The target is a bacterial cyclophilin-like domain-containing protein, and the sequence used here may be just one of its domains.

Target sequence: MQVTIRTAGRSVAVILDDTAIARDFAAFLPLKLELSDYGKVEKIADLPRSLDVAAEAAGYSPATGDVAFYAPWGNLAIFLHEFRYSDGLVRLGRIDAGLDVLAAPGALTVTIEATSVASQTIKGSQT

The binder is an 86-residue helical minibinder.

Starting sequence: NAKGMSMKKLLKKVKKAQKKTRKEYGKLIPEDELDRFLYLFKTQAEKLVKDPKVTKASVMKKVSKKFKKKPLLKAIFKKMLKEVFG

Backbone model:
């Protein structure tokens, strides 16, 4: 499933993993969020509710461009750089294009929405 | 105000409060969670000085909601606000 992050006329393409927690995140969309910084490593935003992290809450070491959920505080985390192993961090997906849109320091208001496949469908239906 | 305090004086007080908190709670709170918590405190303290719309009450309202299921972190945050701002 593809998701689009939009800010100030710019777009970031996200590919969600085929996992239960990523589908639970997608069920919130569309969202309007304020991204803020955790250091220079990640952008974070509180979610309107916690995601269901049942058996998946083992933690991991994020890579650049990962989109994740930080279960202890219920926030979205988008990684601008690699980060050390973090307990309770669960991957939702990864940025496919446009990570640089999020790179500037400071708060950033974004919208997150499911990417419309119908609006991207090739004209002249495949019949 | 937080507005009467320079950013230099604020950051010195924040650093002192962070060090005290790490010494006191470092064995009770996982290291990564404590690092994130101390960073959050610093950013909120900076907003109290920089942004006239931000008050101690508005910060504690957000923090209380965020840490609804984390009463120790909520209590530590309130204690640190008092240590830095009175």
């Amino acid at each position: 499933m593809q998701v689009t992050i939009r800010t100030a006329g710019r777009s970031v393409a996200v590919i969600l993993d085929d996992t239960a927690i990523a589908r639970d995140f997608a069920a919130f969309l569309p969202l309007k969020l304020e991204l803020s910084d955790y250091g220079k490593v990640e952008k974070i935003a509180d979610l309107p509710r916690s995601l269901d992290v049942a058996a998946e809450a083992a933690g991991y070491s994020p890579a650049t461009g990962d989109v994740a959920f930080y279960a202890p505080w219920g926030n979205l985390a988008i990684f601008l750089h690699e980060f050390r192993y973090s307990d309770g961090l669960v991957r939702l997906g990864r940025i496919d294009a446009g990570l640089d849109v999020l790179a500037a320091p400071g708060a950033l208001t974004v919208t997150i929405e499911a990417t419309s496949v119908a609006s991207q469908t090739i004209k002249g239906s495949q019949t | 105000n937080a507005k009467g305090m320079s950013m230099k004086k604020l950051l010195k007080k924040v650093k002192k409060a962070q060090k005290k908190t790490r010494k006191e709670y470092g064995k009770l709170i996982p290291e990564d969670e404590l690092d994130r918590f101390l960073y959050l405190f610093k950013t909120q303290a900076e907003k109290l000085v920089k942004d006239p719309k931000v008050t101690k009450a508005s910060v504690m309202k957000k923090v209380s909601k965020k840490f609804k299921k984390k009463p120790l972190l909520k209590a530590i945050f309130k204690k640190m606000l008092k240590e830095v701002f009175g």

The target's site combines strand residues, including Tyr38, Glu42, Asp46 and Tyr70, with loops carrying Trp73, Arg84 and Ser86. The binder approaches mainly through helix 2, with support from helices 3 and 4. All structures and binding effects here are model predictions, not experimental findings.

Each design edits the current lead, initially the starting sequence, and its edits carry forward only if it takes the lead. Edited positions always belong to the binder.

## Design 1

Does p.Phe67Tyr/p.Lys70Ile sacrifice binding strength?

Result: Yes, predicted strength falls sharply. Phe67, in helix 3, rests against target Trp73, while loop residue Lys70 grazes target Pro72. The variant cannot be placed reliably. A hydroxyl may suit that nonpolar contact poorly, though the loop edit could also be responsible.

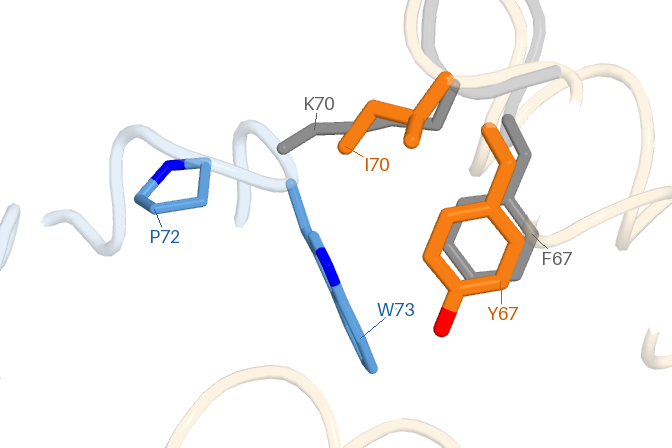
The p.Phe67Tyr/p.Lys70Ile variant overlaid on the lead's pose near target Pro72 and Trp73, with old side chains gray, new ones orange and target residues blue. Each close-up shows one of several predicted models, with close polar atoms joined by dashes; some don't hold up in repeat predictions, and the text doesn't count them.

## Design 2

Tell me plainly whether p.Tyr39Leu/p.Lys66Ile helps or harms binding.

Result: It harms predicted binding. In helix 2, Leu39 keeps tyrosine's packing against target Tyr38 and Gly39 but loses the hydrogen bond to the Gly39 backbone. In helix 3, Ile66 still touches target Trp73 but cannot form lysine's salt bridge with target Asp46. These polar losses may outweigh new packing between binder Leu40 and target Tyr38.

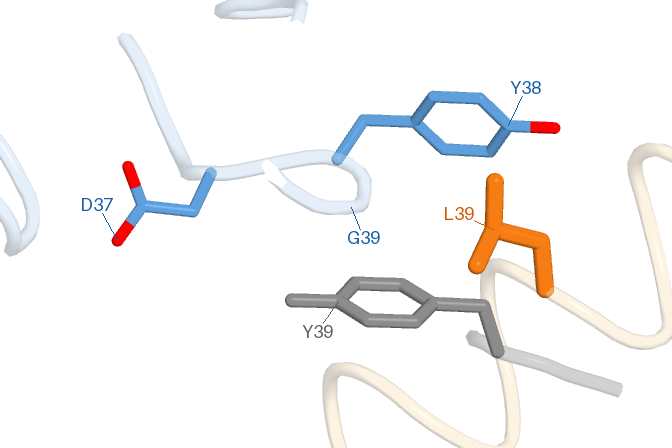
The p.Tyr39Leu edit beside target Asp37, Tyr38 and Gly39.

## Design 3

How does the p.Tyr39Ile/p.Leu40Tyr variant bind compared with the current lead?

Result: It is predicted to bind more tightly, and takes the lead. Both positions lie in helix 2. Ile39 keeps contact with target Tyr38 but gives up target Gly39. Where Leu40 only brushed target Trp73, Tyr40 packs against target Tyr38, Ile44 and Trp73, its broad ring plausibly filling that hydrophobic patch better. Binder Thr43 now supplies the hydrogen bond to the Gly39 backbone and touches target Asp37. Neither edit can be credited alone.

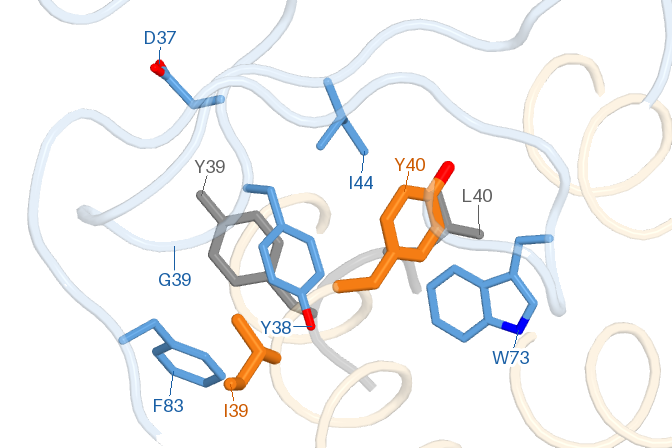
The p.Tyr39Ile/p.Leu40Tyr edits among target Tyr38, Gly39, Ile44 and Trp73.

## Design 4

Can you tell me whether p.Glu33Asp/p.Lys47Leu damages the interface?

Result: Yes, predicted binding suffers badly. In helix 2, Glu33 packs against and hydrogen-bonds to target Trp73, while Lys47 skims target Ser36 and Asp37. No dependable pose emerges. Aspartate keeps the charge but, being one carbon shorter, may not reach the tryptophan.

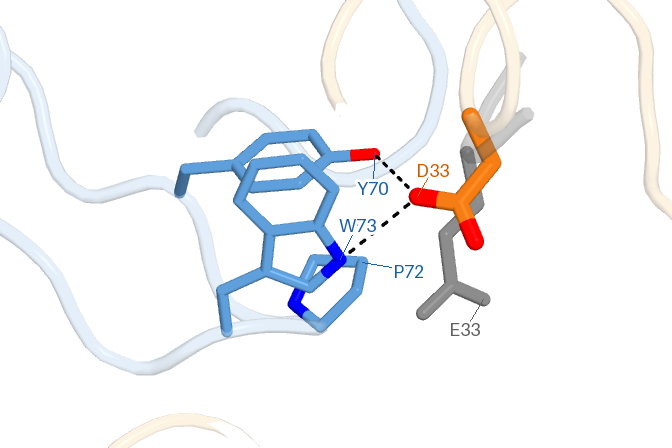
The p.Glu33Asp edit near target Tyr70, Pro72 and Trp73.

## Design 5

True or false: p.Glu33Tyr/p.Lys66His would cost the binder some binding.

Result: True, much predicted binding is lost, and the pose becomes uncertain. Both original residues touch target Trp73, and Lys66 also bonds to target Asp46 and Asn75. Tyrosine replaces a flexible acid with a bulky ring, while histidine, short and mostly neutral, probably cannot sustain the salt bridge.

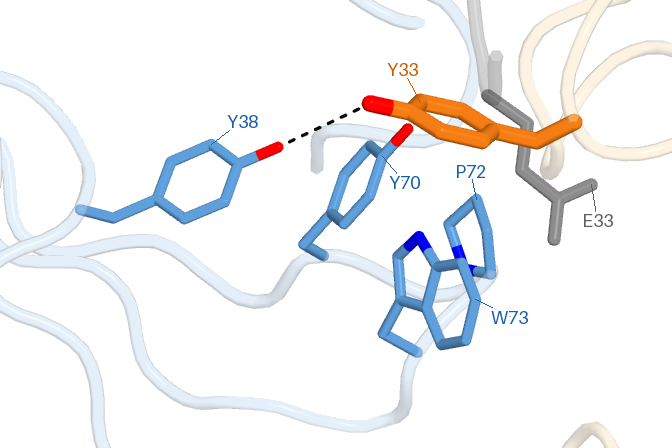
The p.Glu33Tyr edit near target Tyr38, Tyr70, Pro72 and Trp73.

## Design 6

Is the p.Phe67Val/p.Leu73Ile variant better, worse or the same as the current lead?

Result: Far worse in the prediction, with no trustworthy pose. Phe67 and helix 4's Leu73 both lean on target Trp73. The replacements remain hydrophobic, but valine is much smaller and both branch close to the backbone, so shape seems to matter here.

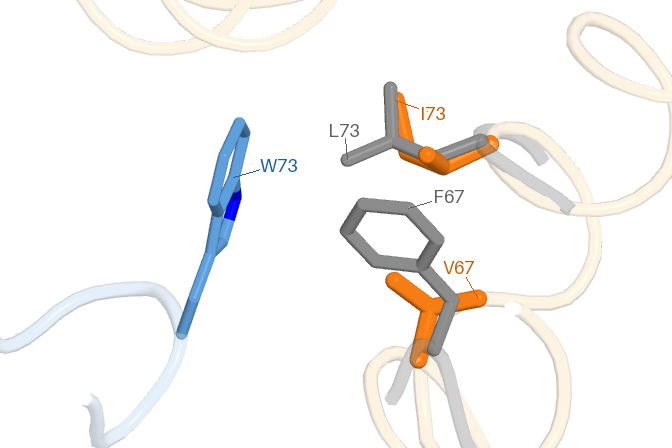
The p.Phe67Val/p.Leu73Ile variant overlaid on the lead's pose at target Trp73.

## Design 7

Does p.Arg36Trp/p.Ile39Phe sacrifice binding strength?

Result: Yes, the predicted loss is large. Arg36, in helix 2, lies against target Tyr38, Tyr70 and Trp73 and forms a salt bridge with target Glu42. Ile39 also contacts Tyr38. The variant has no reliable placement. Tryptophan cannot pair with the acid, and the added rings may crowd an already aromatic surface.

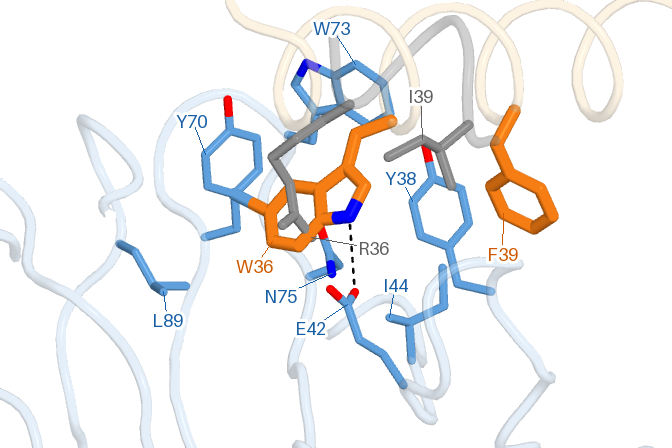
The p.Arg36Trp/p.Ile39Phe edits with target Tyr38, Glu42, Tyr70 and Trp73.

## Design 8

Plainly put, does p.Thr43Asn/p.Phe67Pro help or harm binding?

Result: It greatly harms predicted binding. The pose shifts, and Asn43 only grazes target Ser36 and Ile44, losing threonine's hold on target Asp37 and Gly39. Pro67 leaves target Trp73 and barely reaches target Ser50; proline may also distort helix 3. Binder Glu33 loses Trp73 too, and a new salt bridge from binder Lys62 to target Asp46 apparently cannot compensate.

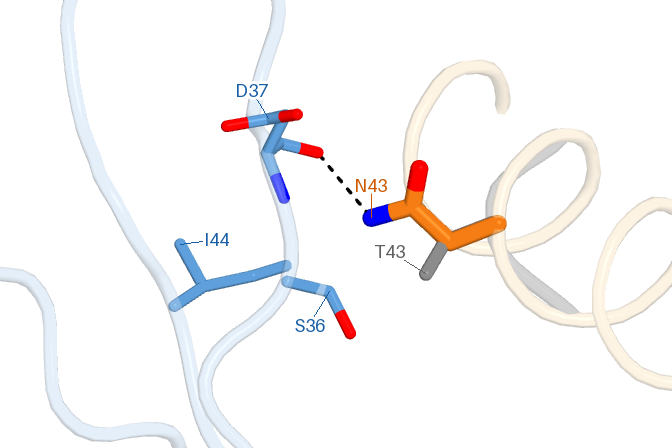
The p.Thr43Asn edit near target Ser36, Asp37 and Ile44, with the old binder overlaid on the new pose.

## Design 9

Describe how the p.Asn1Ser/p.Lys50Glu variant binds compared with the current lead.

Result: It binds more tightly in the model and becomes the current lead. Position 1 is at the N-terminus, and position 50, whose charge is reversed, is in helix 2. Neither steadily touches the target before or after, so the contacts do not explain the gain.

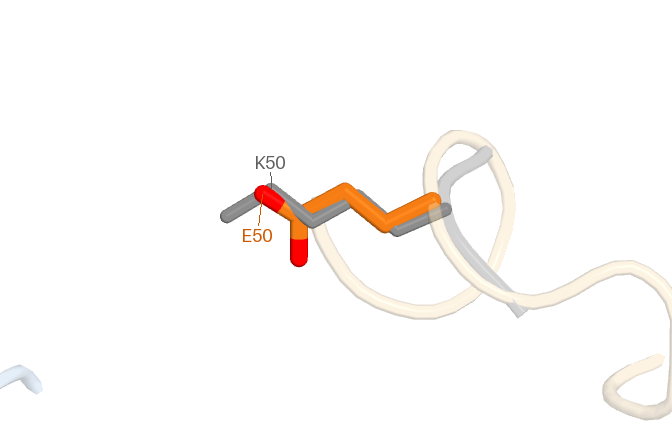
The p.Lys50Glu edit, with no target residue close enough to draw.

## Design 10

Would you say that p.Gly4Ser/p.Glu83Ala damages the interface?

Result: No, predicted binding holds about level, and the current lead stays. Position 4, in the N-terminal loop, and position 83, in helix 4, make no lasting target contact in either version, which fits the lack of effect.

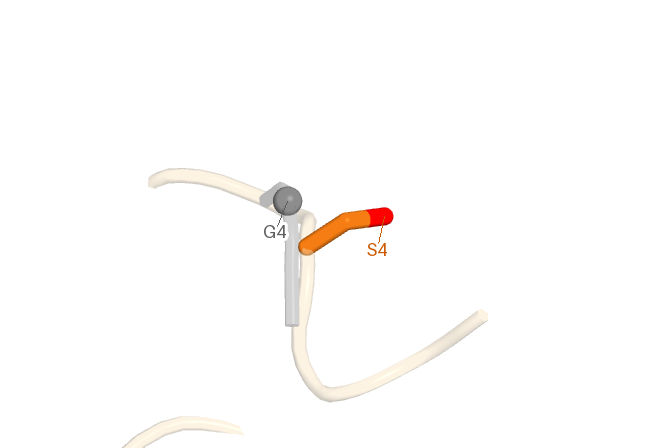
The p.Gly4Ser edit, with no target residue near enough to show.

## Design 11

True or false: p.Phe37Arg/p.Lys62Phe would cost the binder some binding.

Result: True, predicted binding drops steeply and no convincing pose remains. Phe37, in helix 2, packs against target Trp73, whereas Lys62, in helix 3, has no steady target contact. Putting a charge into the nonpolar cluster around the tryptophan is the likelier cause.

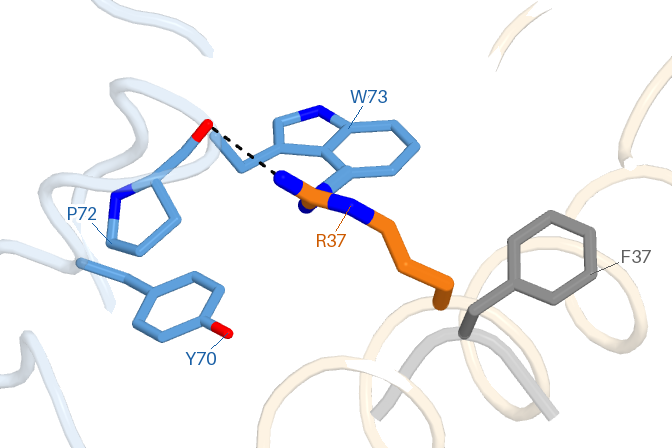
The p.Phe37Arg edit near target Tyr70, Pro72 and Trp73.

## Design 12

Is the p.Asp32Leu/p.Ile39Phe variant better, worse or the same as the current lead?

Result: Much worse by prediction, with an unreliable pose. Asp32, in helix 2, forms a salt bridge with target Arg84 and a hydrogen bond with target Ser86; a leucine side chain can make neither. Phenylalanine may also be a poor fit where Ile39 now meets target Tyr38 and Phe83.

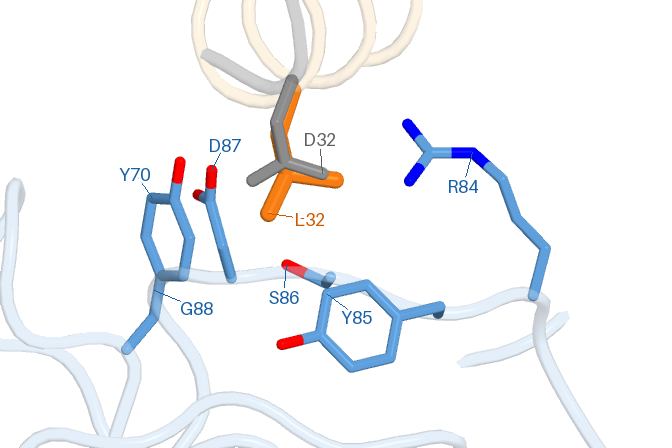
The p.Asp32Leu edit overlaid on the lead's pose near target Arg84, Ser86 and Asp87.

## Design 13

Does p.Asp32Gln/p.Thr43Lys sacrifice binding strength?

Result: Yes, a great deal of predicted strength goes, along with any clear pose. Glutamine removes a like charge near target Asp87, but also the charge that pairs with target Arg84. Lysine may be too long for Thr43's close approach to target Asp37 and Gly39.

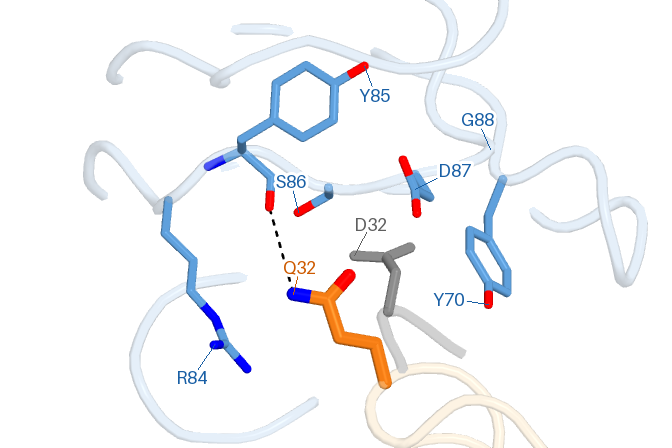
The p.Asp32Gln edit beside target Arg84, Ser86 and Asp87.

## Design 14

Tell me plainly whether p.Ile39Tyr/p.Tyr40Phe helps or harms binding.

Result: It harms binding in the model. Tyr39 regains its hydrogen bond to the target Gly39 backbone, but Phe40 keeps none of tyrosine's steady packing on target Tyr38, Ile44 and Trp73. Binder Arg36 also loses its backbone hydrogen bond to Tyr38. Either the hydroxyl at 40 matters, or the bulkier residue at 39 changes how the helix sits.

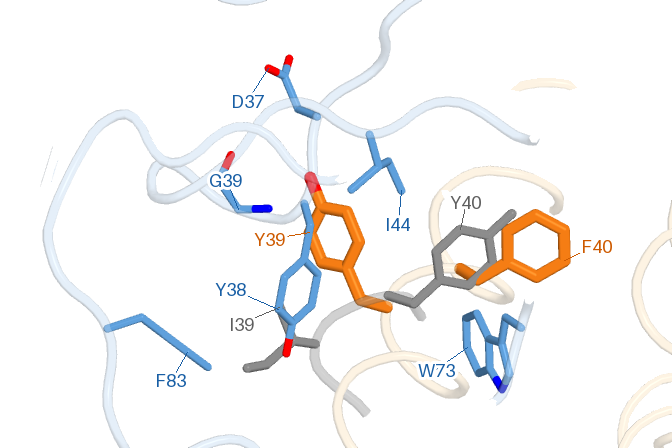
The p.Ile39Tyr/p.Tyr40Phe edits among target Tyr38, Gly39, Ile44 and Trp73.

## Design 15

How does the p.Lys66Arg/p.Leu73His variant bind relative to the current lead?

Result: It is predicted to bind far more weakly. Arg66 keeps the salt bridge with target Asp46 and touches target Ile44, but loses lysine's contacts with target Trp73 and Asn75. The more polar His73 scarcely reaches the tryptophan that leucine packed against. Although binder Lys70 now contacts it, the looser enclosure of Trp73 may explain the drop.

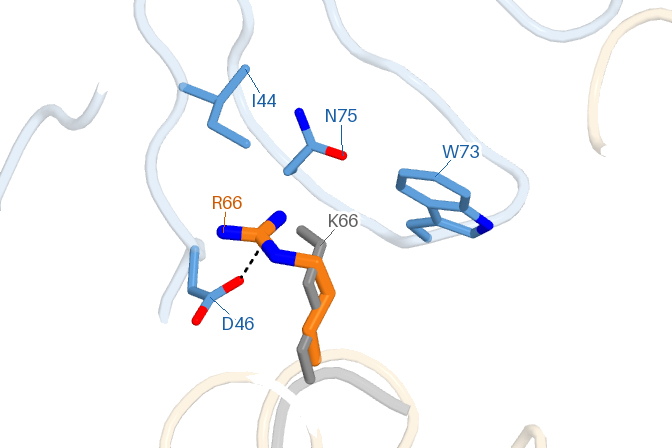
The p.Lys66Arg edit with target Ile44, Asp46, Trp73 and Asn75.

## Design 16

Can you tell me whether p.Thr43His/p.Phe67Ile damages the interface?

Result: Yes, computed binding suffers heavily, and the binder's placement is uncertain. Histidine may not reproduce threonine's hydrogen bond to the target Gly39 backbone, and isoleucine lacks the flat ring that Phe67 offers target Trp73.

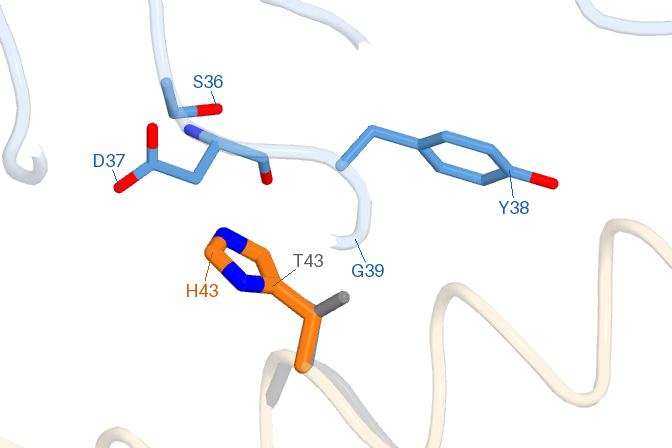
The p.Thr43His edit overlaid on the lead's pose near target Asp37, Tyr38 and Gly39.

## Design 17

True or false: p.Glu33Gly/p.Lys70Ala would cost the binder some binding.

Result: True, the predicted cost is large, with no dependable pose. Glycine removes the side chain that bonds to target Trp73 and may loosen helix 2. Lys70 only brushes target Pro72 and Trp73, so shortening it seems the lesser change.

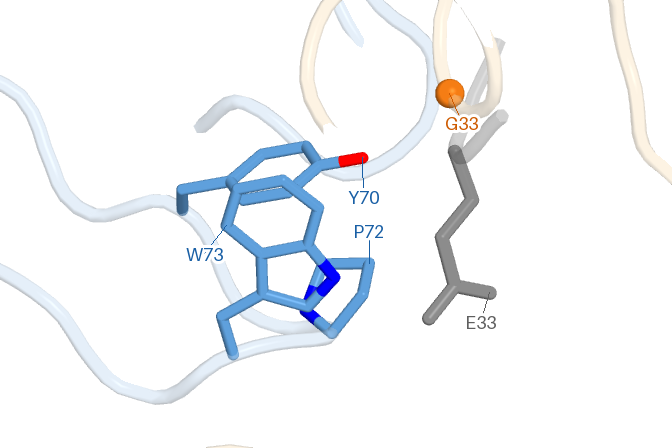
The p.Glu33Gly edit beside target Tyr70, Pro72 and Trp73.

## Design 18

Is the p.Glu33Asp/p.Lys66Glu variant better, worse or the same as the current lead?

Result: Far worse in the model, which cannot place it reliably. Aspartate again shortens the reach toward target Trp73, while glutamate at 66 would face target Asp46 with a like charge, probably turning attraction into repulsion.

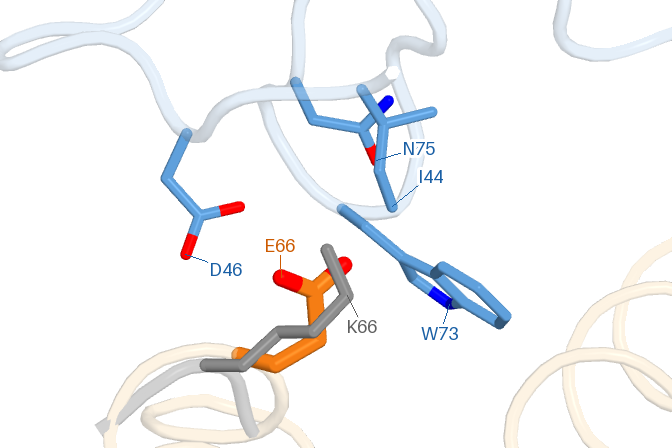
The p.Lys66Glu edit overlaid on the lead's pose near target Asp46, Trp73 and Asn75.

## Design 19

Does p.Lys47Pro/p.Leu73Tyr sacrifice binding strength?

Result: Yes, predicted strength falls a long way. Pro47 loses lysine's faint contact with target Ser36 and Asp37 and may kink helix 2. Tyr73, though larger than leucine, hardly touches target Trp73. Binder Glu33 also leaves the tryptophan, and new contacts from Glu33 and binder Lys70 to target Pro72 seem a poor substitute.

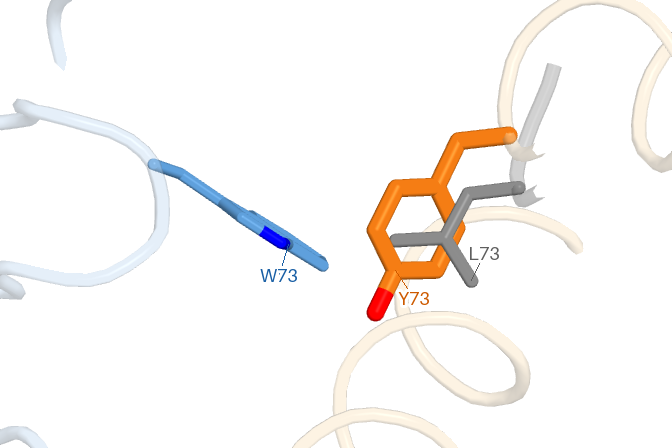
The p.Leu73Tyr edit next to target Trp73.

## What the predictions favor

The best overall is design 9, which carries p.Asn1Ser/p.Tyr39Ile/p.Leu40Tyr/p.Lys50Glu. It has a confidently modelled interface and is predicted to bind better than the starting sequence.

Final sequence: SAKGMSMKKLLKKVKKAQKKTRKEYGKLIPEDELDRFLIYFKTQAEKLVEDPKVTKASVMKKVSKKFKKKPLLKAIFKKMLKEVFG

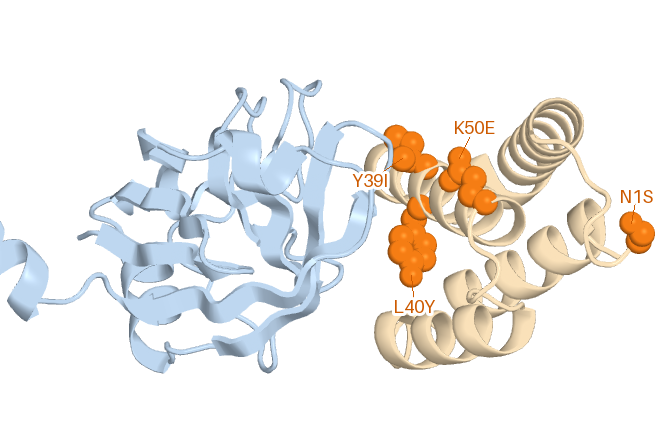
The whole final complex, with the target pale blue, the binder pale orange and side chains that differ from the start as orange spheres.

Because the edits come in pairs, preferences at single positions are inferences. Above all, the predictions favor enclosing target Trp73, using aromatic rings at binder positions 37 and 67, leucine at 73 and a long hydrogen-bonding glutamate at 33. Beside these, compact Ile39 together with Tyr40 covers target Tyr38 and Ile44, while the small, polar Thr43 reaches the target Gly39 backbone.

They also favor matched charges around this patch. Binder Asp32 and Asp35 pair with target Arg84, binder Arg36 with target Glu42, and binder Lys66 with target Asp46. Arg36 and Lys66 additionally lay their long side chains against the tryptophan.

The models argue against removing or reversing those charges, shortening Glu33, enlarging Thr43 or placing proline in the contacting helices. Even similar-looking replacements around target Trp73 fare badly, so a binder appears to need the right reach and shape there as well as the right chemistry.